Designing a minibinder for a dinitrogenase cofactor biosynthesis domain

The target is a dinitrogenase iron-molybdenum cofactor biosynthesis domain-containing protein, and the binder is a helical protein of 94 residues.

Target sequence: MRMAIASEGKDSNSDISSAAARAPYFLIYEDKKLVETMKNPFAIGGGGAGWSVAHIMAKNKVDLFIAGKLGENLESALNGKNIAFREENGKKVSDILEEL

Starting binder: MSPPDLADFVLASMVDLTEEESLRIALERIRKFSLKQLKAVYRIVNADPDAYLKAFVATAKSEEEKKKIRKNFKRNAKVVRKELKKEIKKKKAQ

Modelled complex:
């Protein structure tokens, strides 16, 4: 099971990001082990990013996407690629790993 | 969806390596856009396509994947741009 967590920083001590598709980083976990720290190329810039980020998640075979907030466009895009999602506000990445 | 979100959908379909029908679906959806949406999307898609391509290339895991992303984008951008212009012309005539 591959999980991507929108993160304000590069490691599990980081806050889960509420910027979602504009988060600075996506931390990709396989069975609770970090396999990639991805710098989000869509974190900066104008326009929409939800469909682009959903595409990146599908390309990386992500099964579950976690962020502090999700917008309707990102939710729709993730649904279109059969990627599950959860909102986890006010938590660190490590908190989510312990709960799963 | 807002014009920036529609443009994002269209641009992502140009580089999609995971769905062979993504371009065809995008073209079908473009044909349903209003004239206002078409004009706004056309402007956004053409404003800085190289920056968008650079962002997707940055996510690639290999040089082979980078080449595929660039090739798909170059080919599909021509097709999408042509469809947008065609639909704009068609809806102006209505």
């Amino acid at each position: 099971m591959r999980m991507a967590i929108a993160s304000e920083g590069k490691d599990s001590n980081s806050d889960i990001s509420s910027a979602a598709a504009r988060a600075p980083y996506f931390l990709i976990y396989e069975d609770k082990k970090l396999v990639e720290t991805m710098k989000n190329p869509f974190a900066i810039g104008g326009g929409g990013a939800g469909w682009s980020v959903a595409h990146i998640m599908a390309k990386n075979k992500v099964d579950l996407f976690i962020a502090g907030k999700l917008g309707e466009n990102l939710e729709s895009a993730l649904n279109g690629k059969n990627i599950a999602f959860r909102e986890e506000n006010g938590k660190k990445v490590s908190d989510i790993l312990e709960e799963l | 969806m807002s014009p920036p979100d529609l443009a994002d959908f269209v641009l992502a379909s140009m580089v999609d390596l995971t769905e062979e029908e993504s371009l065809r679906i995008a073209l079908e959806r473009i044909r349903k856009f209003s004239l206002k949406q078409l004009k706004a999307v056309y402007r956004i898609v053409n404003a800085d396509p190289d920056a968008y391509l650079k962002a997707f290339v940055a996510t690639a895991k290999s040089e082979e994947e980078k080449k595929k992303i660039r090739k798909n984008f170059k080919r599909n951008a021509k097709v999408v741009r042509k469809e947008l212009k065609k639909e704009i012309k068609k809806k102006k005539a209505q």

The site on the target centres on a loop carrying P41, F42 and the glycine-rich stretch G46 to A49, followed by a helix bearing W51, S52, H55, I56 and K59. Target E36, N60, N73 and K81 lie around it. All structures and binding effects here are computed, not measured, and may be mistaken. Mutations always refer to the binder, and each design is built from and compared with the reference, the best design so far.

1. What does D16E do in the loop after binder helix 1? Prediction: It is harmless, with no gain either. Like the aspartate, the longer glutamate rests against target H55 and forms a salt bridge with target K81. The flexible lysine can probably meet an acid at either length.

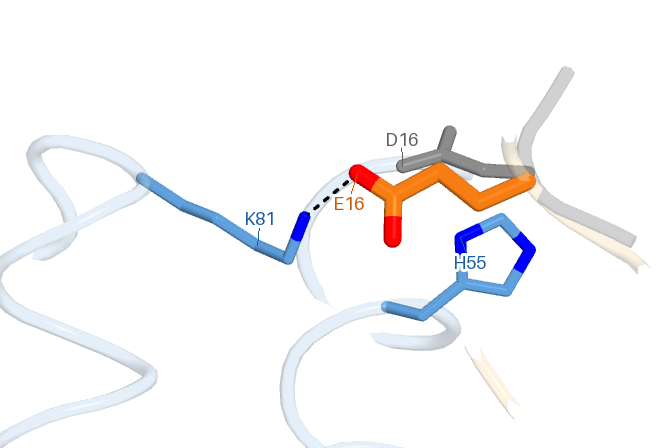
D16E beside target H55 and K81, with the old side chain gray, the new one orange and target residues blue. The close-ups each come from a single predicted structure, whose polar contacts are dashed; some don't hold up in repeat predictions, and the text doesn't count them.

2. How does T18D, in the same loop, fare? Prediction: Affinity is expected to stay about the same. The threonine only grazes target H55 and K81, and the aspartate makes no lasting contact, so there seems little to lose.

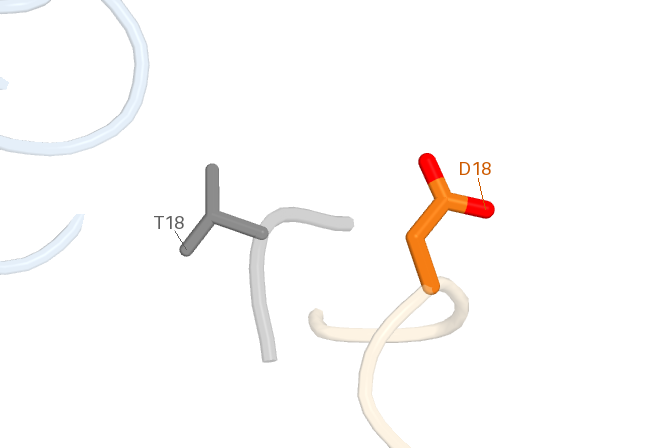
T18D, with the old binder laid onto the new pose and no target residue near enough to draw.

3. What about T18E? Prediction: This too is neutral. Despite its longer reach, glutamate finds no stable partner on the target, suggesting that an acid has little to offer at this position.

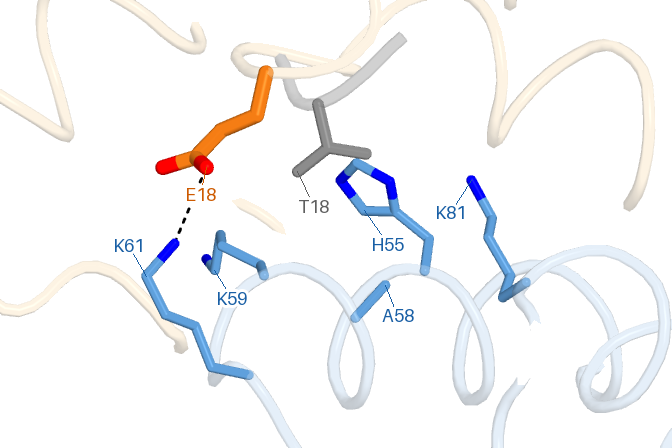
T18E with target H55, A58, K59, K61 and K81.

4. What follows from L17S, also in this loop? Prediction: The mutation is harmless. Replacing the hydrophobic leucine with a small polar serine removes only a glancing contact with target H55. The starting design remains the reference.

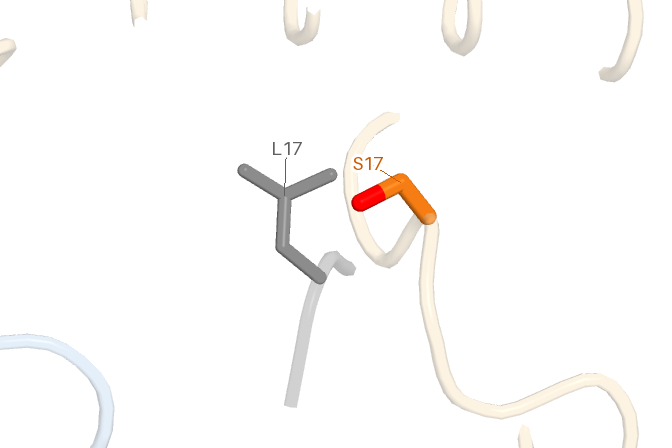
L17S, with no target residue close enough to show.

5. How does D5S/D16G/E19D/A58E, spanning helix 1, the following loop and helix 3, compare? Prediction: The set is very harmful, and the binder can no longer be placed reliably. In the reference, binder D5 hydrogen-bonds to target N73 and binder D16 pairs with target K81, while binder E19 and A58 only brush target K81 and P41, respectively. Losing the acids at 5 and 16 is a plausible cause, but no single mutation can be blamed.

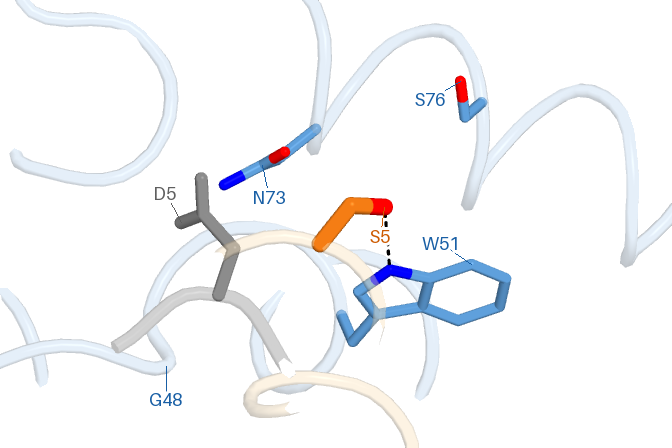
D5S with target G48, W51, N73 and S76.

6. What is the effect of D16T? Prediction: It is expected to reduce affinity. Threonine still lies against target H55 but has no charge to pair with target K81, and binder D8 loses its hydrogen bond to the target A49 backbone. Since glutamate is tolerated here, the negative charge probably matters more than the exact shape.

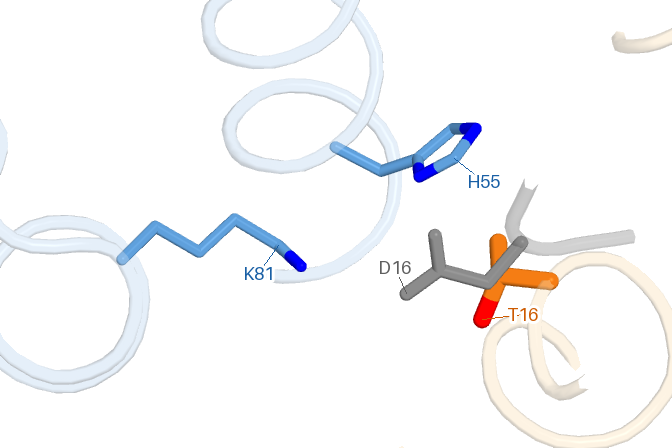
D16T beside target H55 and K81.

7. What does L11F do in helix 1? Prediction: It is helpful, and this design becomes the reference. Neither leucine nor phenylalanine keeps contact with the target, although binder M1 now touches target N73. The larger ring might adjust packing within the binder, but the contacts do not establish why it helps.

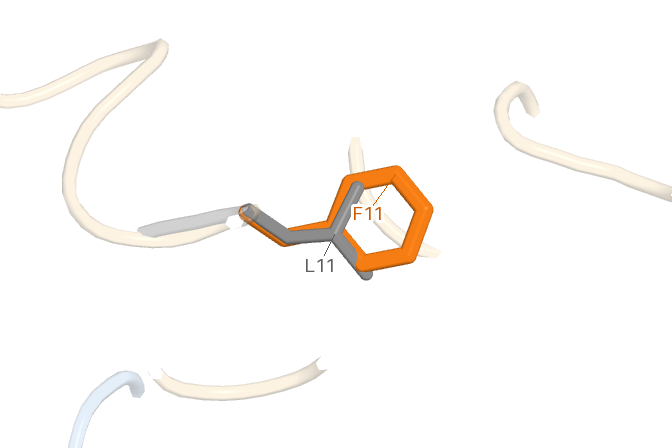
L11F, with no target residue within drawing range.

8. How does E65I, in helix 4, change things? Prediction: A large drop in affinity is expected. The glutamate lies along target K59 and forms a salt bridge with it, whereas isoleucine loses touch with the target. The backbone of binder T59 also loses its hydrogen bond to that lysine, and binder K61 ends up near the like charge of target R2. The acid appears to hold this edge of the interface in position.

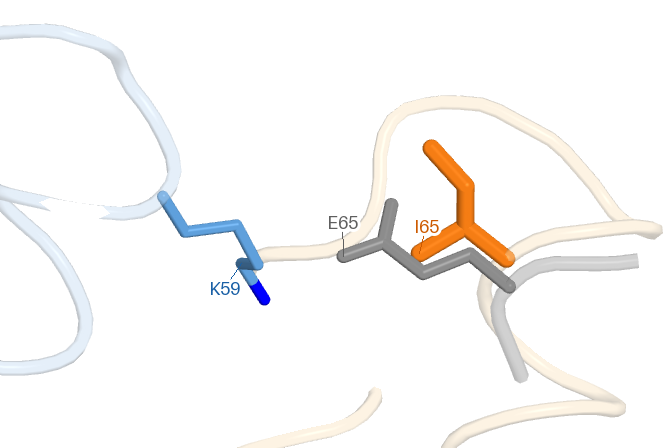
E65I beside target K59.

9. What happens with A55Y in helix 3? Prediction: The mutation is strongly harmful, leaving no dependable model of the complex. The alanine's methyl group sits against target P41 and F42, where there is probably too little room for an aromatic ring.

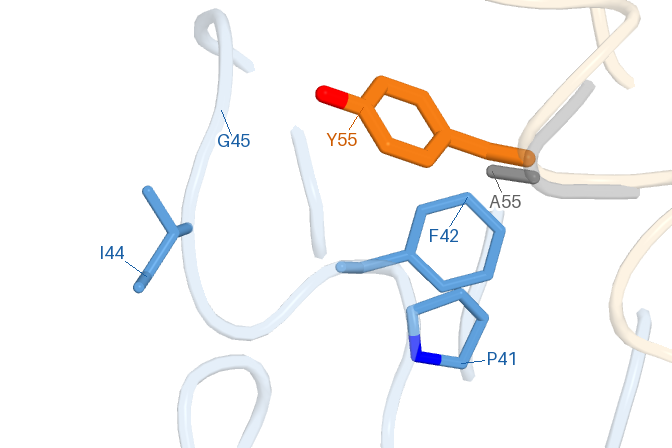
A55Y with target P41, F42, I44 and G45.

10. What does D8A do in helix 1? Prediction: It is expected to reduce affinity sharply, and the binder's placement becomes uncertain. The aspartate nestles against target G48, A49 and W51, hydrogen-bonding to the backbone from A49 through S52 and to the S52 side chain. The start of a helix exposes backbone NH groups that suit a carboxylate well. Alanine cannot cap the target helix in this way, which likely explains the loss.

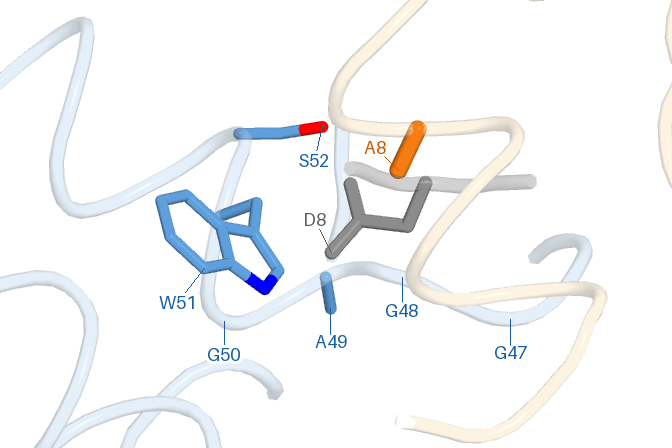
D8A with target G47, G48, A49, G50, W51 and S52.

11. How does V15A/D48N, in helices 1 and 3, perform? Prediction: The pair is expected to enhance affinity, and both mutations join the reference. Valine 15 of the binder leans on target H55, which alanine only skims. Neither residue at binder position 48 holds a contact in this comparison, and binder E65 packs less closely on target K59. These changes do not explain the gain, and neither mutation can be credited alone.

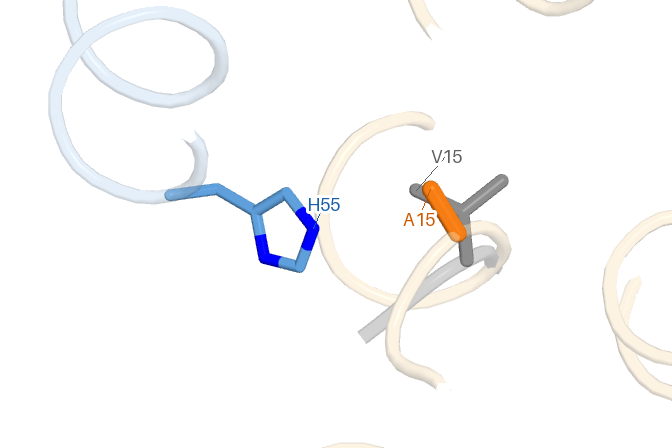
V15A beside target H55.

12. What about P49L in helix 3? Prediction: It is helpful and is carried forward. Neither side chain engages the target, but binder P4 gains a backbone-to-backbone hydrogen bond with target G48. Proline restricts the backbone and lacks an NH group, so replacing it may let the binder settle differently against the target loop.

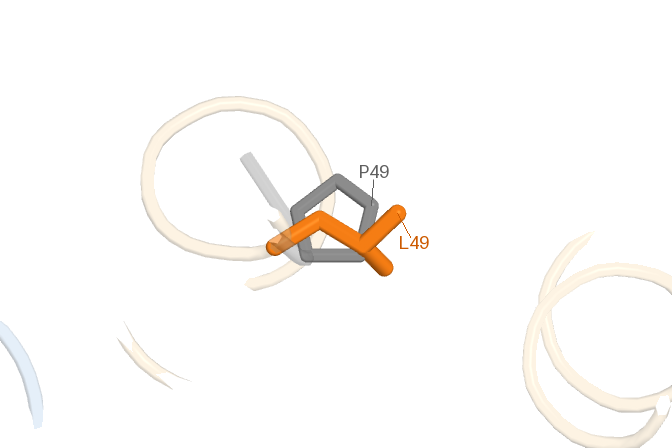
P49L, with no target residue near enough to appear.

13. What is the result of F56S/E65R in helices 3 and 4? Prediction: The pair is severely harmful, and no trustworthy binding arrangement emerges. Binder F56 covers a patch formed by target F42, S52, H55 and I56, which serine is too small to fill. Arginine at binder position 65 replaces the acid paired with target K59 with a like charge. Either change could be enough.

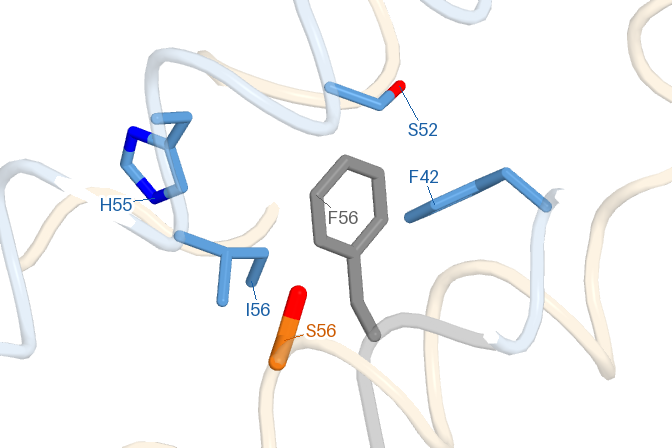
F56S with target F42, S52, H55 and I56.

14. How does A15L/N48T/Y52L/E65D, spread over helices 1, 3 and 4, fare? Prediction: Affinity is expected to fall steeply. The binder shifts, and its L15 now reaches target F42, S52 and H55. Binder N48, which touches target G46 in the current reference, loses that contact as threonine. Binder L52 stays against target F42 but lacks the tyrosine's hydrogen bond to the target G48 backbone, and the shorter D65 no longer pairs with target K59. Binder M1, P4 and D8 also lose contacts. The added packing evidently does not compensate, though the blame cannot be divided.

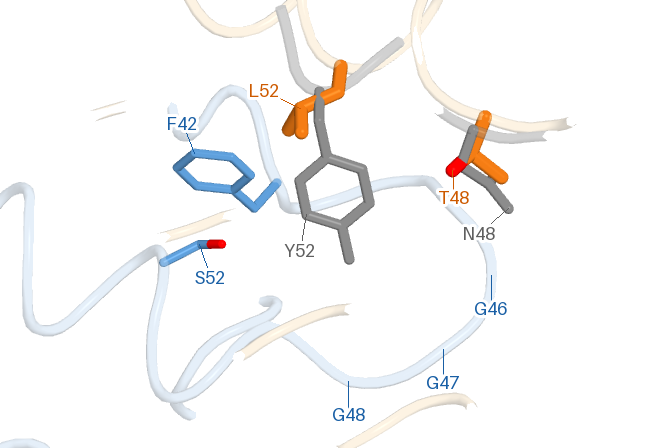
Y52L and N48T with target F42, G46, G47, G48 and S52.

15. What does Y52K do in helix 3? Prediction: It is harmless but no improvement, so the reference stands. Lysine gives up the ring's contact with target F42, keeps the hydrogen bond to the target G48 backbone and adds one to target S52. Binder D8 gains a backbone hydrogen bond with target G47, while the links from binder M1 to target N73 and binder P4 to target G48 disappear. Gains and losses seem to cancel.

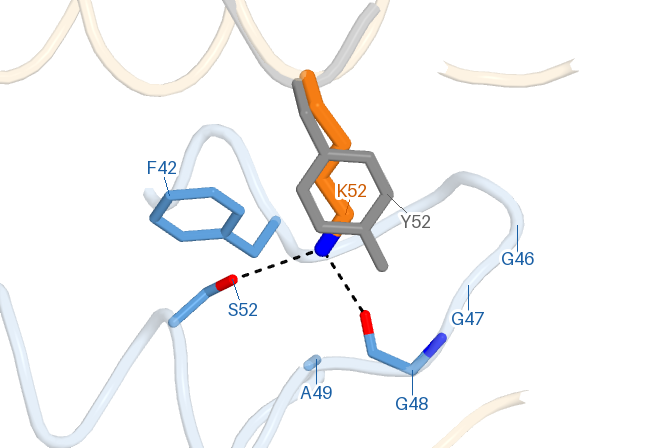
Y52K with target F42, G46, G47, G48, A49 and S52.

16. What is the effect of P4T in helix 1? Prediction: It is harmful. Threonine still touches target G47, but the backbone hydrogen bond with target G48 is gone, as is the contact between binder M1 and target N73. Y52K loses both without a net penalty, so they may not be the whole explanation.

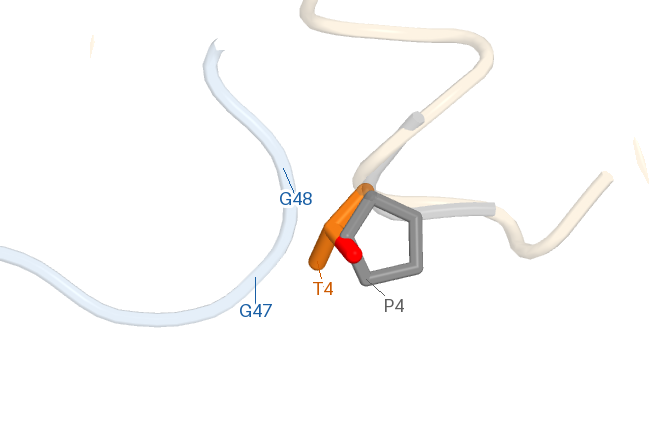
P4T beside target G47 and G48.

17. How does P4D/L38Q/V41F/T59V, in helices 1 and 3, compare? Prediction: It is expected to reduce affinity. Binder D4 stays against target G47 but loses the bond to target G48, and binder M1 leaves target N73. Binder positions 38 and 41 remain out of contact. Binder V59 keeps the threonine's packing against target P41 and I56 and adds M38, yet forms no hydrogen bonds with target K59. The missing hydroxyl may contribute, but its effect is not isolated.

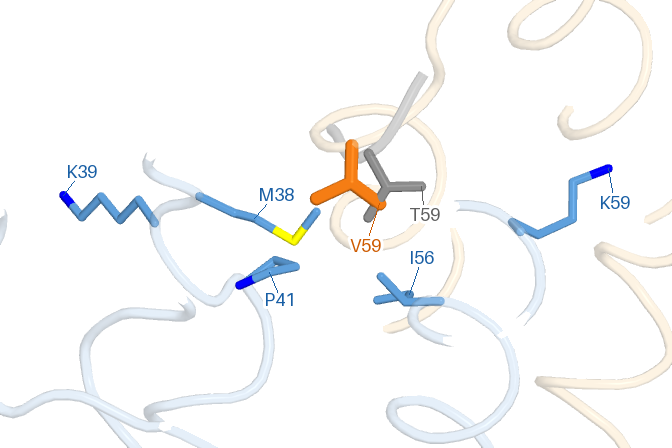
T59V with target M38, K39, P41, I56 and K59.

18. What comes of P4A/Y52K/A55G/I69L, in helices 1, 3 and 4? Prediction: The combination is expected to enhance affinity and becomes the reference. Binder K52 lies along target F42 and G47, hydrogen-bonding to the G47 and G48 backbone and to S52. Binder G55 only skims target P41 and F42, and binder L69 loses the isoleucine's faint contact with target K59. Binder A4 touches target G47 without bonding to G48, and binder M1 leaves target N73. Meanwhile, binder D8 gains a backbone bond with target G47, and binder A15 settles against target H55. Because Y52K alone is neutral, the gain seems to need at least one accompanying mutation, perhaps the glycine making room for a closer fit.

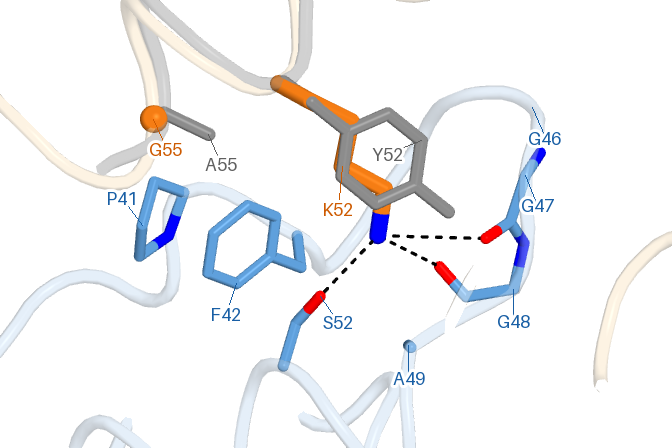
Y52K and A55G with target P41, F42, G46, G47, G48, A49 and S52.

Design 18 is the best overall and is predicted to bind far better than the start. It carries P4A/L11F/V15A/D48N/P49L/Y52K/A55G/I69L, and its interface is modelled with confidence.

Final binder: MSPADLADFVFASMADLTEEESLRIALERIRKFSLKQLKAVYRIVNANLDAKLKGFVATAKSEEEKKKLRKNFKRNAKVVRKELKKEIKKKKAQ

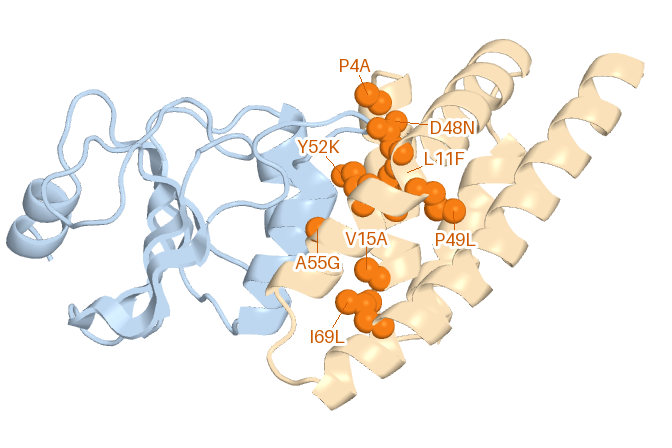
The final complex, with the target pale blue, the binder pale orange and side chains that differ from the start as orange spheres.

For this target, the predictions favor an aspartate at binder position 8 to cap the helix around target W51 and S52, and a glutamate at binder position 65 to pair with target K59. An acid is also preferred at binder position 16, although its salt bridge with target K81 is absent from the final model. Binder F56 supplies aromatic bulk against target F42, H55 and I56, while binder M1, F9 and A12 surround target W51. Binder D5 and T59 provide hydrogen bonds to target N73 and K59, and binder K61 pairs with target E36, though none of these side chains is tested alone.

Near the target's glycine-rich loop, the predictions favor a long hydrogen-bond donor at binder position 52, either tyrosine or lysine, and a small residue at 55. Alanine at binder positions 4 and 15 works in combination, and F11 and L49 appear to help without touching the target. They argue against bulk at binder position 55, threonine at 4 or 16, and any loss of the acids at 8 and 65.